# Antibody Fv substitutions against KmtR

The target is the HTH-type transcriptional regulator KmtR.

Target sequence: MYARDNESGANPVQEQPTGEQVETAVAAFRLLSDGTRLRLMWLLSSAEYDVGSLAESLQVARPSVSQHLAKLRYAGLVRTRRDGRRVLYRARDSHVRSLIKEALFHADHEISGQPRHD

Starting Fv, with VH and VL each numbered sequentially: VH: QVQLQQSGPRLVRPSQTLSLTCAISGDELNKDGSQSSWIRQSPSRGLEWLGRTLFLDEWVNDYAVSVKSRITVNPDTSRNQFTLQLNSVTPEDTALYYCARARPISSKGAFHTFEYWGQGTLVTVSS VL: QSALTQPASVSGSPGQSITISCTGTSSDVGFFTILNWYQQHPDKAPKVLLYEARKRPSGVSSRFSGSKSGNTASLTISGLQAEDQADYHCSSYRVTLETVFGGGTKLTVL

Folding the sequences together gives this model.
């Protein structure tokens, strides 16, 4: 007797996130829970910056910005490229950019009291 | 020298699509970090930013909430130009339309500063 | 409507100093670190006057200066000249990265 191929496999949209997915996301949110790092990610979401320009824009000491950027880079939230002797930073990709946009869009709605929240 | 040259119709009928083109010379449309935007001006609303296309390894678009259901900004790398499409126009879309570009280099804030502007195209939406 | 508020008009006499304000909401604290000023003469496209609130591009007179305090940025024009008669626009970004312009200020030189 030959069994028919009749399976309806696992539905991917019903799967829970894996432990690794949860740990990776938690690490990113932990990094973004700092006001300076959040402002850095906002600037980096639409442009490239070197450390000096970020420090000037945020009025934060250059060594502090470098340390924040190192944490963001290690967590995969920013990437770099060389431009001569300068290192330019930017948001890792469009997904990170979207995460920052939606977080700040939500915060702006909470502060402004937008009536269209149905 | 970076120059932006606009082209497109000056009269569009209500309910039709407004299409404008901005050709770039002296710079590359897809230079990493570059932003290409459409901005319009009218007496009642002043300068109004409509949308952008931005190259960050891939094209990403942002649109003003007021027009985001009707607008598309399209890059065309092969012709080194970008276009505006605004659907379902009404007489309230009558305005002077500009294309503008922000610098692709991040230092000194130039990436958010519209340093280069097209000559402007007055578009009238009327029967 | 604009998220940035400017006076509709200001006036001054040649040689005087005038100031044009640009005010965001209180939720925009820090918002003005990337604020720009544009000058626009009749029938011409806007031209960058200041960026990052106070920095001048090459070719812009030192008579134009900028400052910010809290959620208000200011453009100051010293030694007012007839050719300064123009519209002045401030611009920045919403936290969602949308670009916004102030309503514009018409400067009249008397």
């Amino acid at each position: 007797m030959y069994a028919r191929d009749n399976e309806s496999g696992a539905n991917p949209v019903q799967e829970q996130p894996t432990g690794e997915q949860v740990e990776t996301a938690v690490a990113a949110f932990r990094l973004l829970s700092d006001g300076t790092r959040l402002r850095l990610m906002w600037l980096l979401s639409s442009a490239e910056y070197d450390v000096g320009s970020l420090a000037e824009s945020l009025q934060v000491a250059r060594p502090s910005v470098s340390q924040h950027l190192a944490k963001l880079r290690y967590a995969g939230l920013v990437r770099t490229r060389r431009d001569g002797r300068r290192v330019l930073y930017r948001a890792r990709d469009s997904h990170v950019r979207s995460l920052i946009k939606e977080a700040l869009f939500h915060a702006d709605h909470e502060i402004s009291g937008q009536p269209r929240h149905d | 020298q970076v120059q932006l040259q606009q082209s497109g119709p000056r009269l569009v009928r209500p309910s039709q699509t407004l299409s404008l083109t901005c050709a770039i010379s002296g710079d590359e449309l897809n230079k990493d970090g570059s932003q290409s935007s459409w901005i319009r001006q009218s007496p009642s609303r002043g300068l109004e930013w409509l949308g952008r296309t931005l190259f960050l390894d891939e094209w990403v678009n942002d649109y003003a909430v007021s027009v985001k259901s009707r607008i598309t900004v399209n890059p065309d790398t092969s012709r080194n130009q970008f276009t505006l499409q605004l659907n379902s126009v009404t007489p309230e879309d009558t305005a002077l339309y500009y294309c503008a570009r922000a610098r692709p280099i991040s230092s000194k804030g130039a990436f958010h500063t519209f340093e280069y502007w097209g000559q402007g195209t007055l578009v009238t939406v009327s029967s | 409507q604009s998220a940035l508020t400017q006076p509709a008009s200001v006036s001054g006499s040649p040689g005087q100093s005038i100031t044009i304000s640009c005010t965001g909401t209180s939720s925009d604290v820090g918002f003005f670190t990337i604020l720009n000023w544009y000058q626009q003469h009749p029938d011409k496209a806007p031209k960058v006057l200041l960026y990052e609130a106070r920095k001048r591009p090459s070719g812009v007179s030192s008579r134009f200066s900028g400052s910010k305090s809290g959620n208000t940025a200011s453009l100051t024009i010293s030694g007012l000249q007839a050719e300064d008669q123009a519209d002045y626009h401030c611009s920045s970004y919403r936290v969602t990265l949308e670009t916004v312009f102030g309503g514009g200020t018409k400067l009249t030189v008397l």

All structures and binding outcomes here are computed rather than measured.

## VL V to A at position 95

How does a smaller side chain in CDR-L3 fare?

Prediction: The candidate is less likely to bind than the starting baseline, by the model. Valine rests against target L104 and D108, with a backbone hydrogen bond to W42. Alanine may offer too little packing, but the candidate cannot be placed reliably.

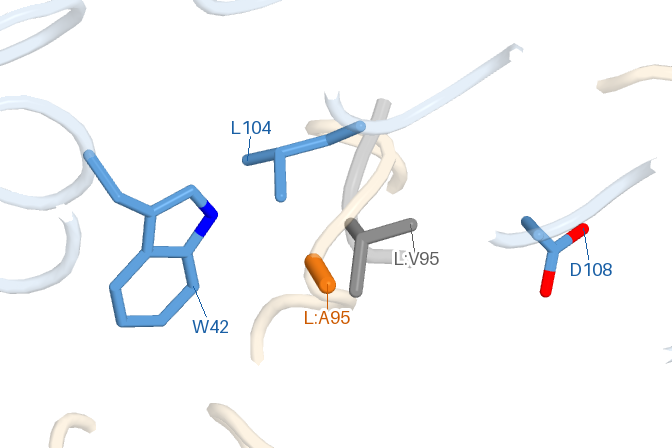
VL V to A at position 95, with the old side chain gray, the new one orange, and target W42, L104 and D108 blue. The close-ups each come from a single predicted structure, whose polar contacts are dashed; the text counts only contacts that most of the models share.

## VL K to Y at position 55, R to Y at 94 and V to F at 95

What do three added aromatic rings do?

Prediction: Predicted binding is reduced. In the baseline, VL K55 pairs with target E56, VL R94 grazes target W42, and VL V95 meets target L104 and D108. The new binding mode is uncertain, and no single substitution can be blamed.

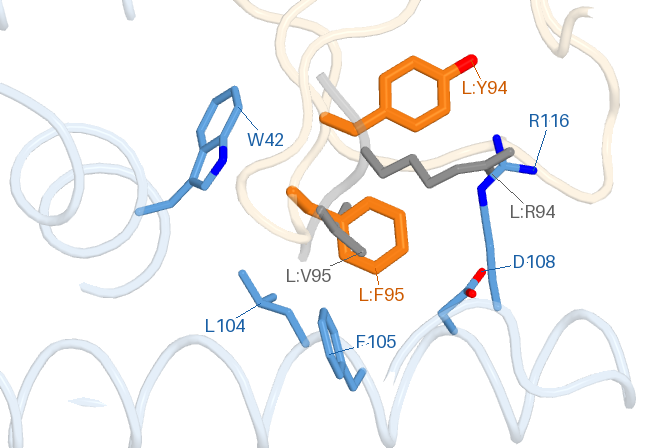
VL R to Y at position 94 and V to F at 95, near target W42, L104 and D108.

## VL T to D at position 96

Does a negative charge suit this site?

Prediction: It is computed to be unfavorable. Threonine lies against target F105, whose nonpolar ring is probably a poor partner for a carboxylate, though no dependable structure confirms this.

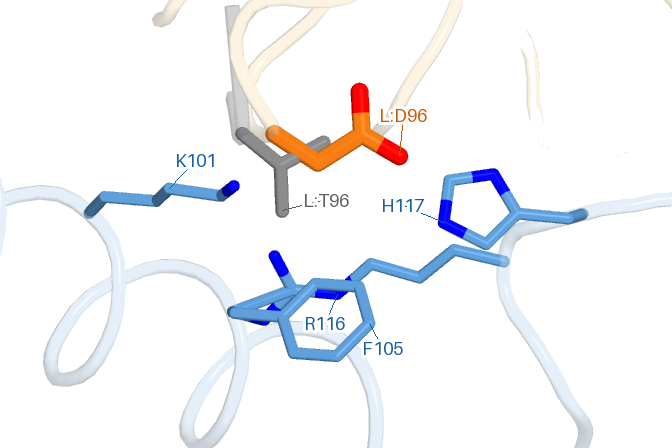
VL T to D at position 96, near target K101 and F105.

## VH D to E at position 57 and V to P at 60; VL L to A at 97

What follows from altering CDR-H2 and CDR-L3 together?

Prediction: This candidate is predicted to bind more weakly. The substitutions replace an aspartate paired with target R79 and R90, a valine against target S94, and a leucine against target W42 and K101. Lost packing is a plausible cause, but the new contacts are unresolved.

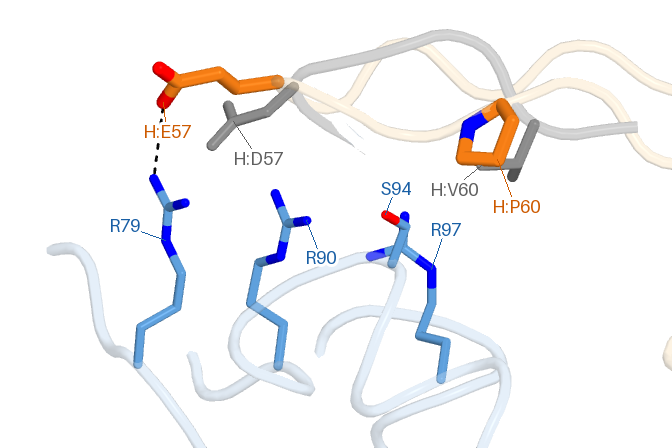
VH D to E at position 57 and V to P at 60, near target R79, R90 and S94.

## VH S to F at position 106 and S to G at 107; VL E to Y at 52

How does this combination compare?

Prediction: By the model, binding is less likely. Tyrosine removes a like charge near target E56, but glycine lacks the hydroxyl of a serine that hydrogen-bonds to target R86. Phenylalanine adds bulk where serine only brushes target E48 and L88. With no reliable placement, the cause stays open.

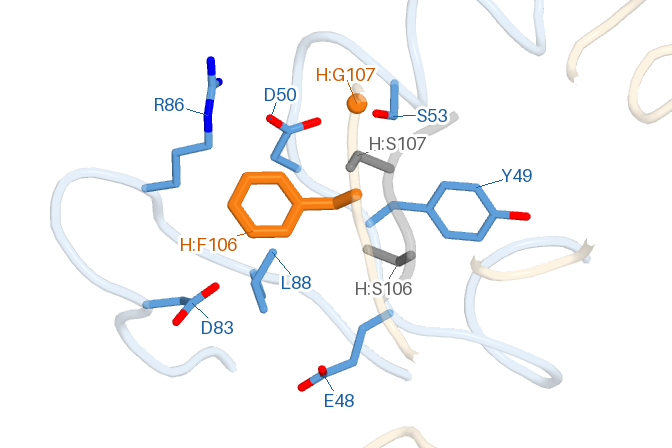
VH S to F at position 106 and S to G at 107, near target E48, R86 and L88.

## VL T to F at position 96

Does an aromatic ring suit this site?

Prediction: Predicted binding is reduced. Stacking with target F105 might seem attractive, yet no trustworthy complex emerges. Since aspartate also fares worse, the site may prefer something small and neutral, like threonine.

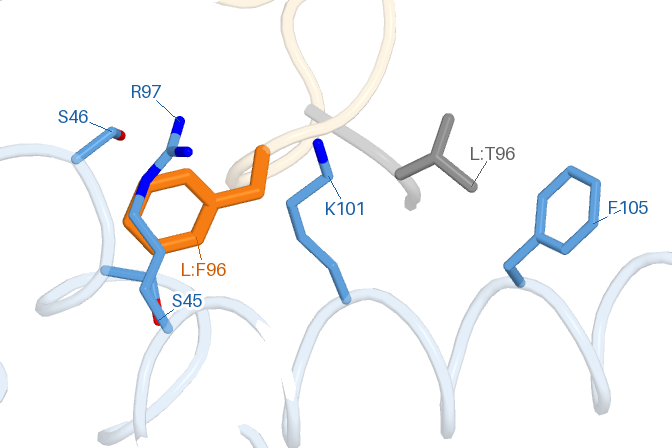
VL T to F at position 96, laid onto the baseline pose, with target K101 and F105.

## VH D to E at position 57 and H to Q at 112; VL K to Y at 55

What is the net effect of these substitutions?

Prediction: Predicted binding is essentially unchanged, and the baseline stays. Glutamate keeps the salt bridge to target R79 but not R90, and tyrosine gives up the one to target E56. Glutamine still lies against target S46 and adds a hydrogen bond to its backbone. These changes may offset one another, or each may matter little.

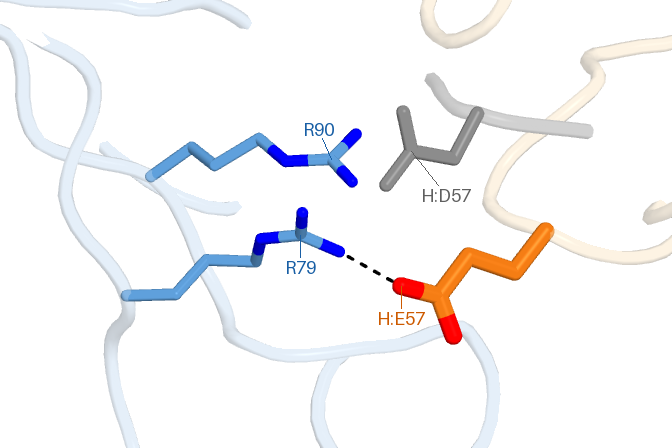
VH D to E at position 57, near target R79 and R90.

## VH K to T at position 108; VL V to Y at 29 and L to S at 97

How do these changes across three loops fare?

Prediction: Together they are computed to be unfavorable. VH K108 only skims target S53 and VL V29 has no lasting contact, whereas VL L97 sits against target W42 and K101. Losing leucine is therefore the likeliest cause, although it is not isolated and the new pose is uncertain.

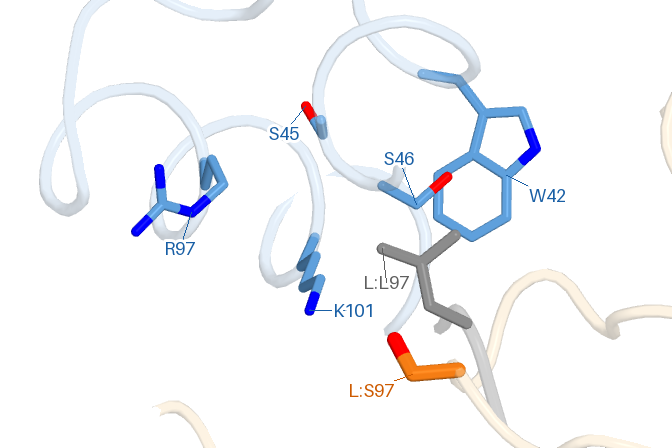
VL L to S at position 97, near target W42 and K101.

## VL L to F at position 97

What happens when a ring replaces leucine?

Prediction: The candidate is predicted to bind far more tightly and becomes the baseline. Phenylalanine keeps the contacts with target W42 and K101 and also reaches S45 and R97, probably filling the space between these helical residues more fully.

Elsewhere, VH F111 shifts from target Y49 to S46, VH H112 hydrogen-bonds to target Y49, and VL T33 meets target S57. VL V95 loses its backbone hydrogen bond to target W42.

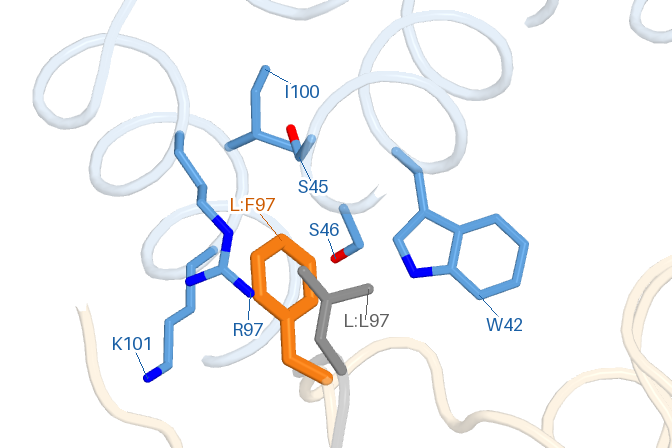
VL L to F at position 97, among target W42, S45, R97 and K101.

## VH D to Y at position 57

What does exchanging this charge for a ring do?

Prediction: Predicted binding holds about level, so aspartate stays. Tyrosine lies against target R79 and R90 instead of forming salt bridges with them, suggesting that the charge is dispensable.

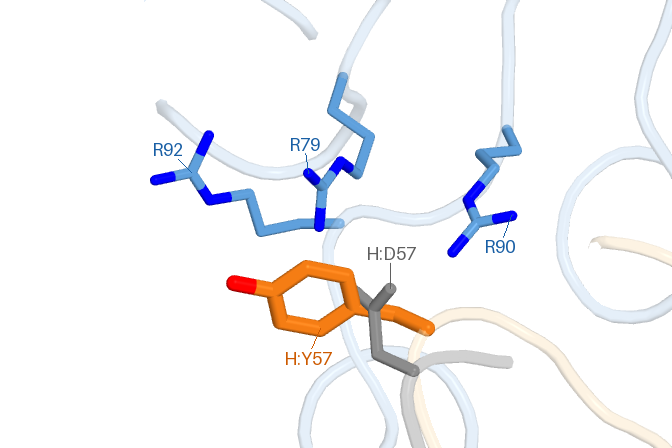
VH D to Y at position 57, near target R79 and R90.

## VH D to E at position 57

Does the length of the acidic side chain matter?

Prediction: The substitution is computed to be roughly neutral and is not kept. Glutamate touches and pairs with target R79 but loses the bridge to R90. This position appears tolerant.

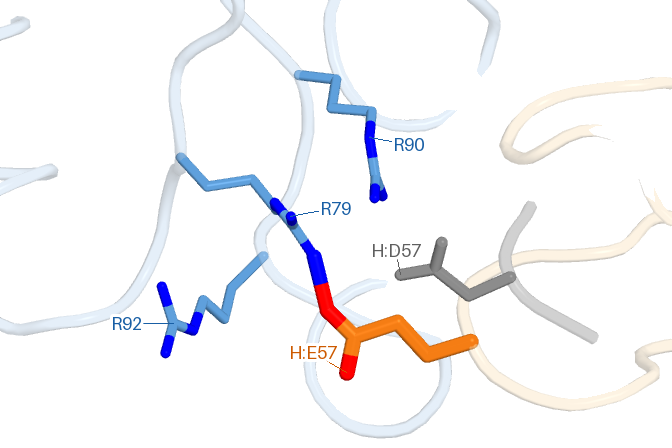
VH D to E at position 57, with target R79, R90 and R92.

## VL F to Y at position 97

What does adding a hydroxyl to the ring do?

Prediction: Predicted binding is sharply reduced, and phenylalanine stays. Tyrosine retains target W42, S45 and K101 and hydrogen-bonds to S45, but loses R97. VL V95 regains its backbone bond to target W42, while VH L56 leaves target R90. The hydroxyl may cost more in crowding or lost hydration than its hydrogen bond repays.

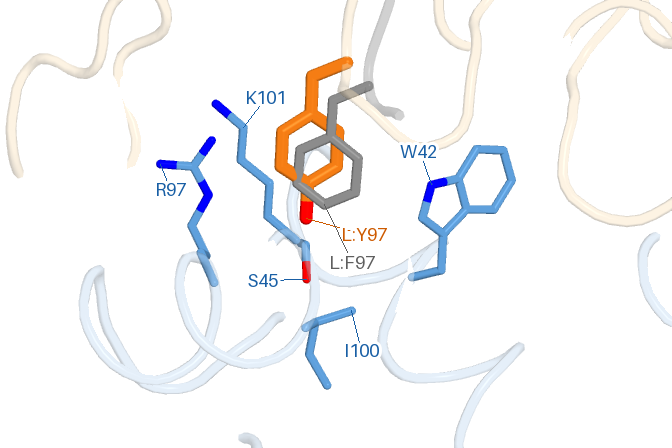
VL F to Y at position 97, among target W42, S45, R97 and K101.

## VH I to N at position 105

How does a polar side chain fare here in CDR-H3?

Prediction: The candidate is about as likely to bind, by the model, and the baseline stands. Isoleucine touches target A47 and E48, while asparagine makes no persistent contact. VH V60 gains target S94, and VH H112 loses its hydrogen bond to target Y49. Isoleucine's packing seems to contribute little here.

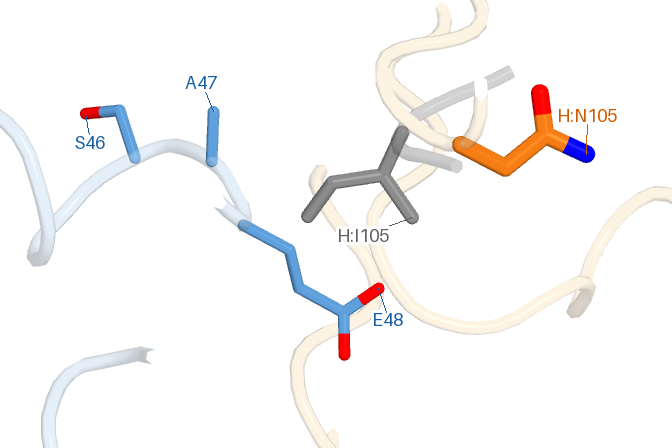
VH I to N at position 105, near target A47 and E48.

## VH L to W at position 54; VL F to L at 31 and R to S at 94

What comes of enlarging one side chain and shrinking two?

Prediction: Predicted binding is improved, and all three enter the baseline. Tryptophan settles against target S45, S46 and R97, which VH L54 hardly reaches. VL position 31 loses contact with target W42, while VL S94 forms a backbone hydrogen bond to it in place of arginine's glancing touch.

VH L56 gains contacts with target R79 and D93, while salt bridges from VH D32 to target R90 and VH D57 to target R79 disappear. The broad indole ring may help, but its share cannot be separated.

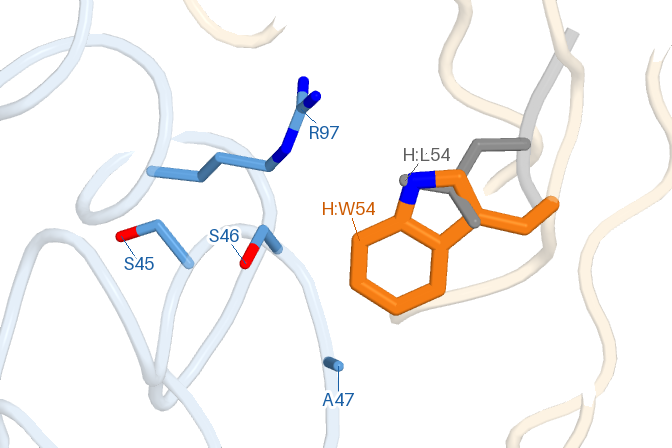
VH L to W at position 54, near target S45, S46 and R97.

## VH F to P at position 111

How does proline compare with an aromatic ring in CDR-H3?

Prediction: It is computed to be strongly favorable and joins the baseline. Phenylalanine leans on target E48, whereas proline fits against A47 and Y49. VH D32 gains a backbone hydrogen bond to target R81 and a salt bridge to R90, though other contacts lapse, including that of VH W54 with target R97. Compact, rigid proline may shape the loop to suit this surface.

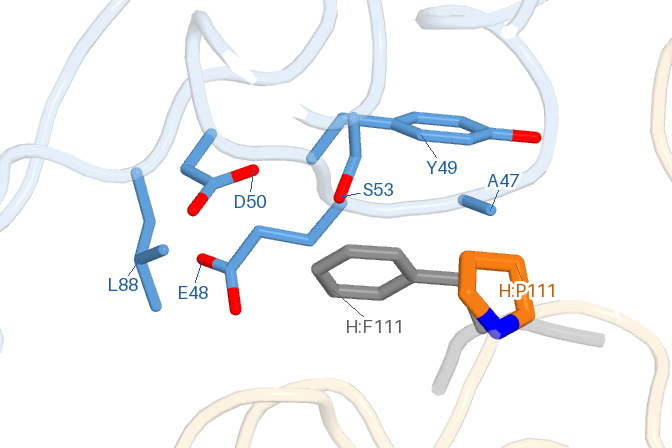
VH F to P at position 111, near target A47, E48 and Y49.

## VH V to Q at position 60, S to Q at 106 and P to Y at 111

What do three larger polar side chains do?

Prediction: The candidate is predicted to bind much more weakly and is not kept. VH position 60 moves from target R97 to S94. VH Q106 loses serine's hydrogen bond to target R81 and its contact with D83, and VH Y111 keeps target Y49 but not A47. This fits a preference for proline, though any of the three could contribute.

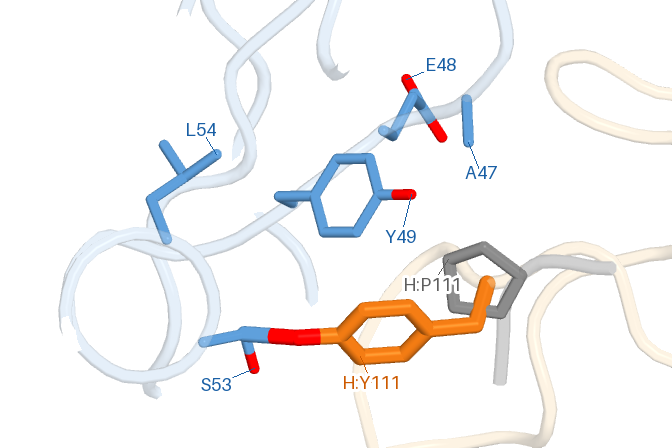
VH P to Y at position 111, near target A47 and Y49.

## The overall best design

The best design combines VH L to W at position 54 and F to P at 111 with VL F to L at 31, R to S at 94 and L to F at 97. It is predicted to bind far more tightly than the start, and its interface is modelled with confidence.

Final sequence: VH: QVQLQQSGPRLVRPSQTLSLTCAISGDELNKDGSQSSWIRQSPSRGLEWLGRTWFLDEWVNDYAVSVKSRITVNPDTSRNQFTLQLNSVTPEDTALYYCARARPISSKGAPHTFEYWGQGTLVTVSS VL: QSALTQPASVSGSPGQSITISCTGTSSDVGLFTILNWYQQHPDKAPKVLLYEARKRPSGVSSRFSGSKSGNTASLTISGLQAEDQADYHCSSYSVTFETVFGGGTKLTVL

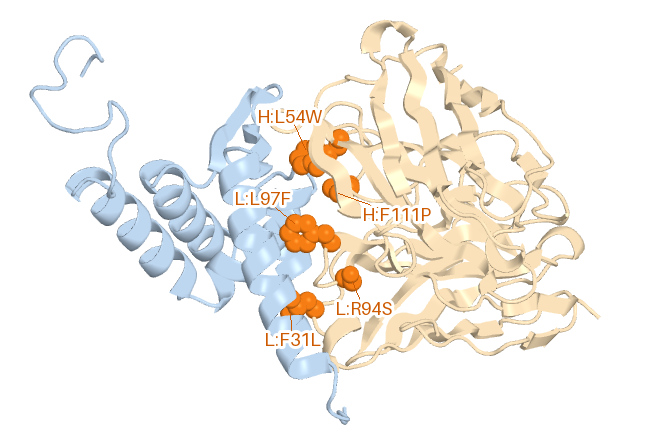
The final complex, with KmtR pale blue, the Fv pale orange, and side chains that differ from the start as orange spheres.

## What KmtR wants from a binder

The predictions favor close nonpolar packing by CDR-L3 on the target's helices: VL F97 among target W42, S45, R97 and K101, VL V95 against target L104 and D108, and small, neutral VL T96 beside target F105. In VH, they favor compact P111 against target A47 and Y49 and, less certainly, broad W54 over target S45 and S46. Salt bridges accompany this packing, from VH D32 to target R81 and R90 and from VH D62 to target R97 and K101, though neither aspartate is varied.

VH positions 57 and 105 tolerate the single substitutions tried. The predictions argue against alanine at VL 95, aspartate or phenylalanine at VL 96, and tyrosine at VL 97. Small residues at VL 97 and aromatic rings at VH 111 are probably best avoided too.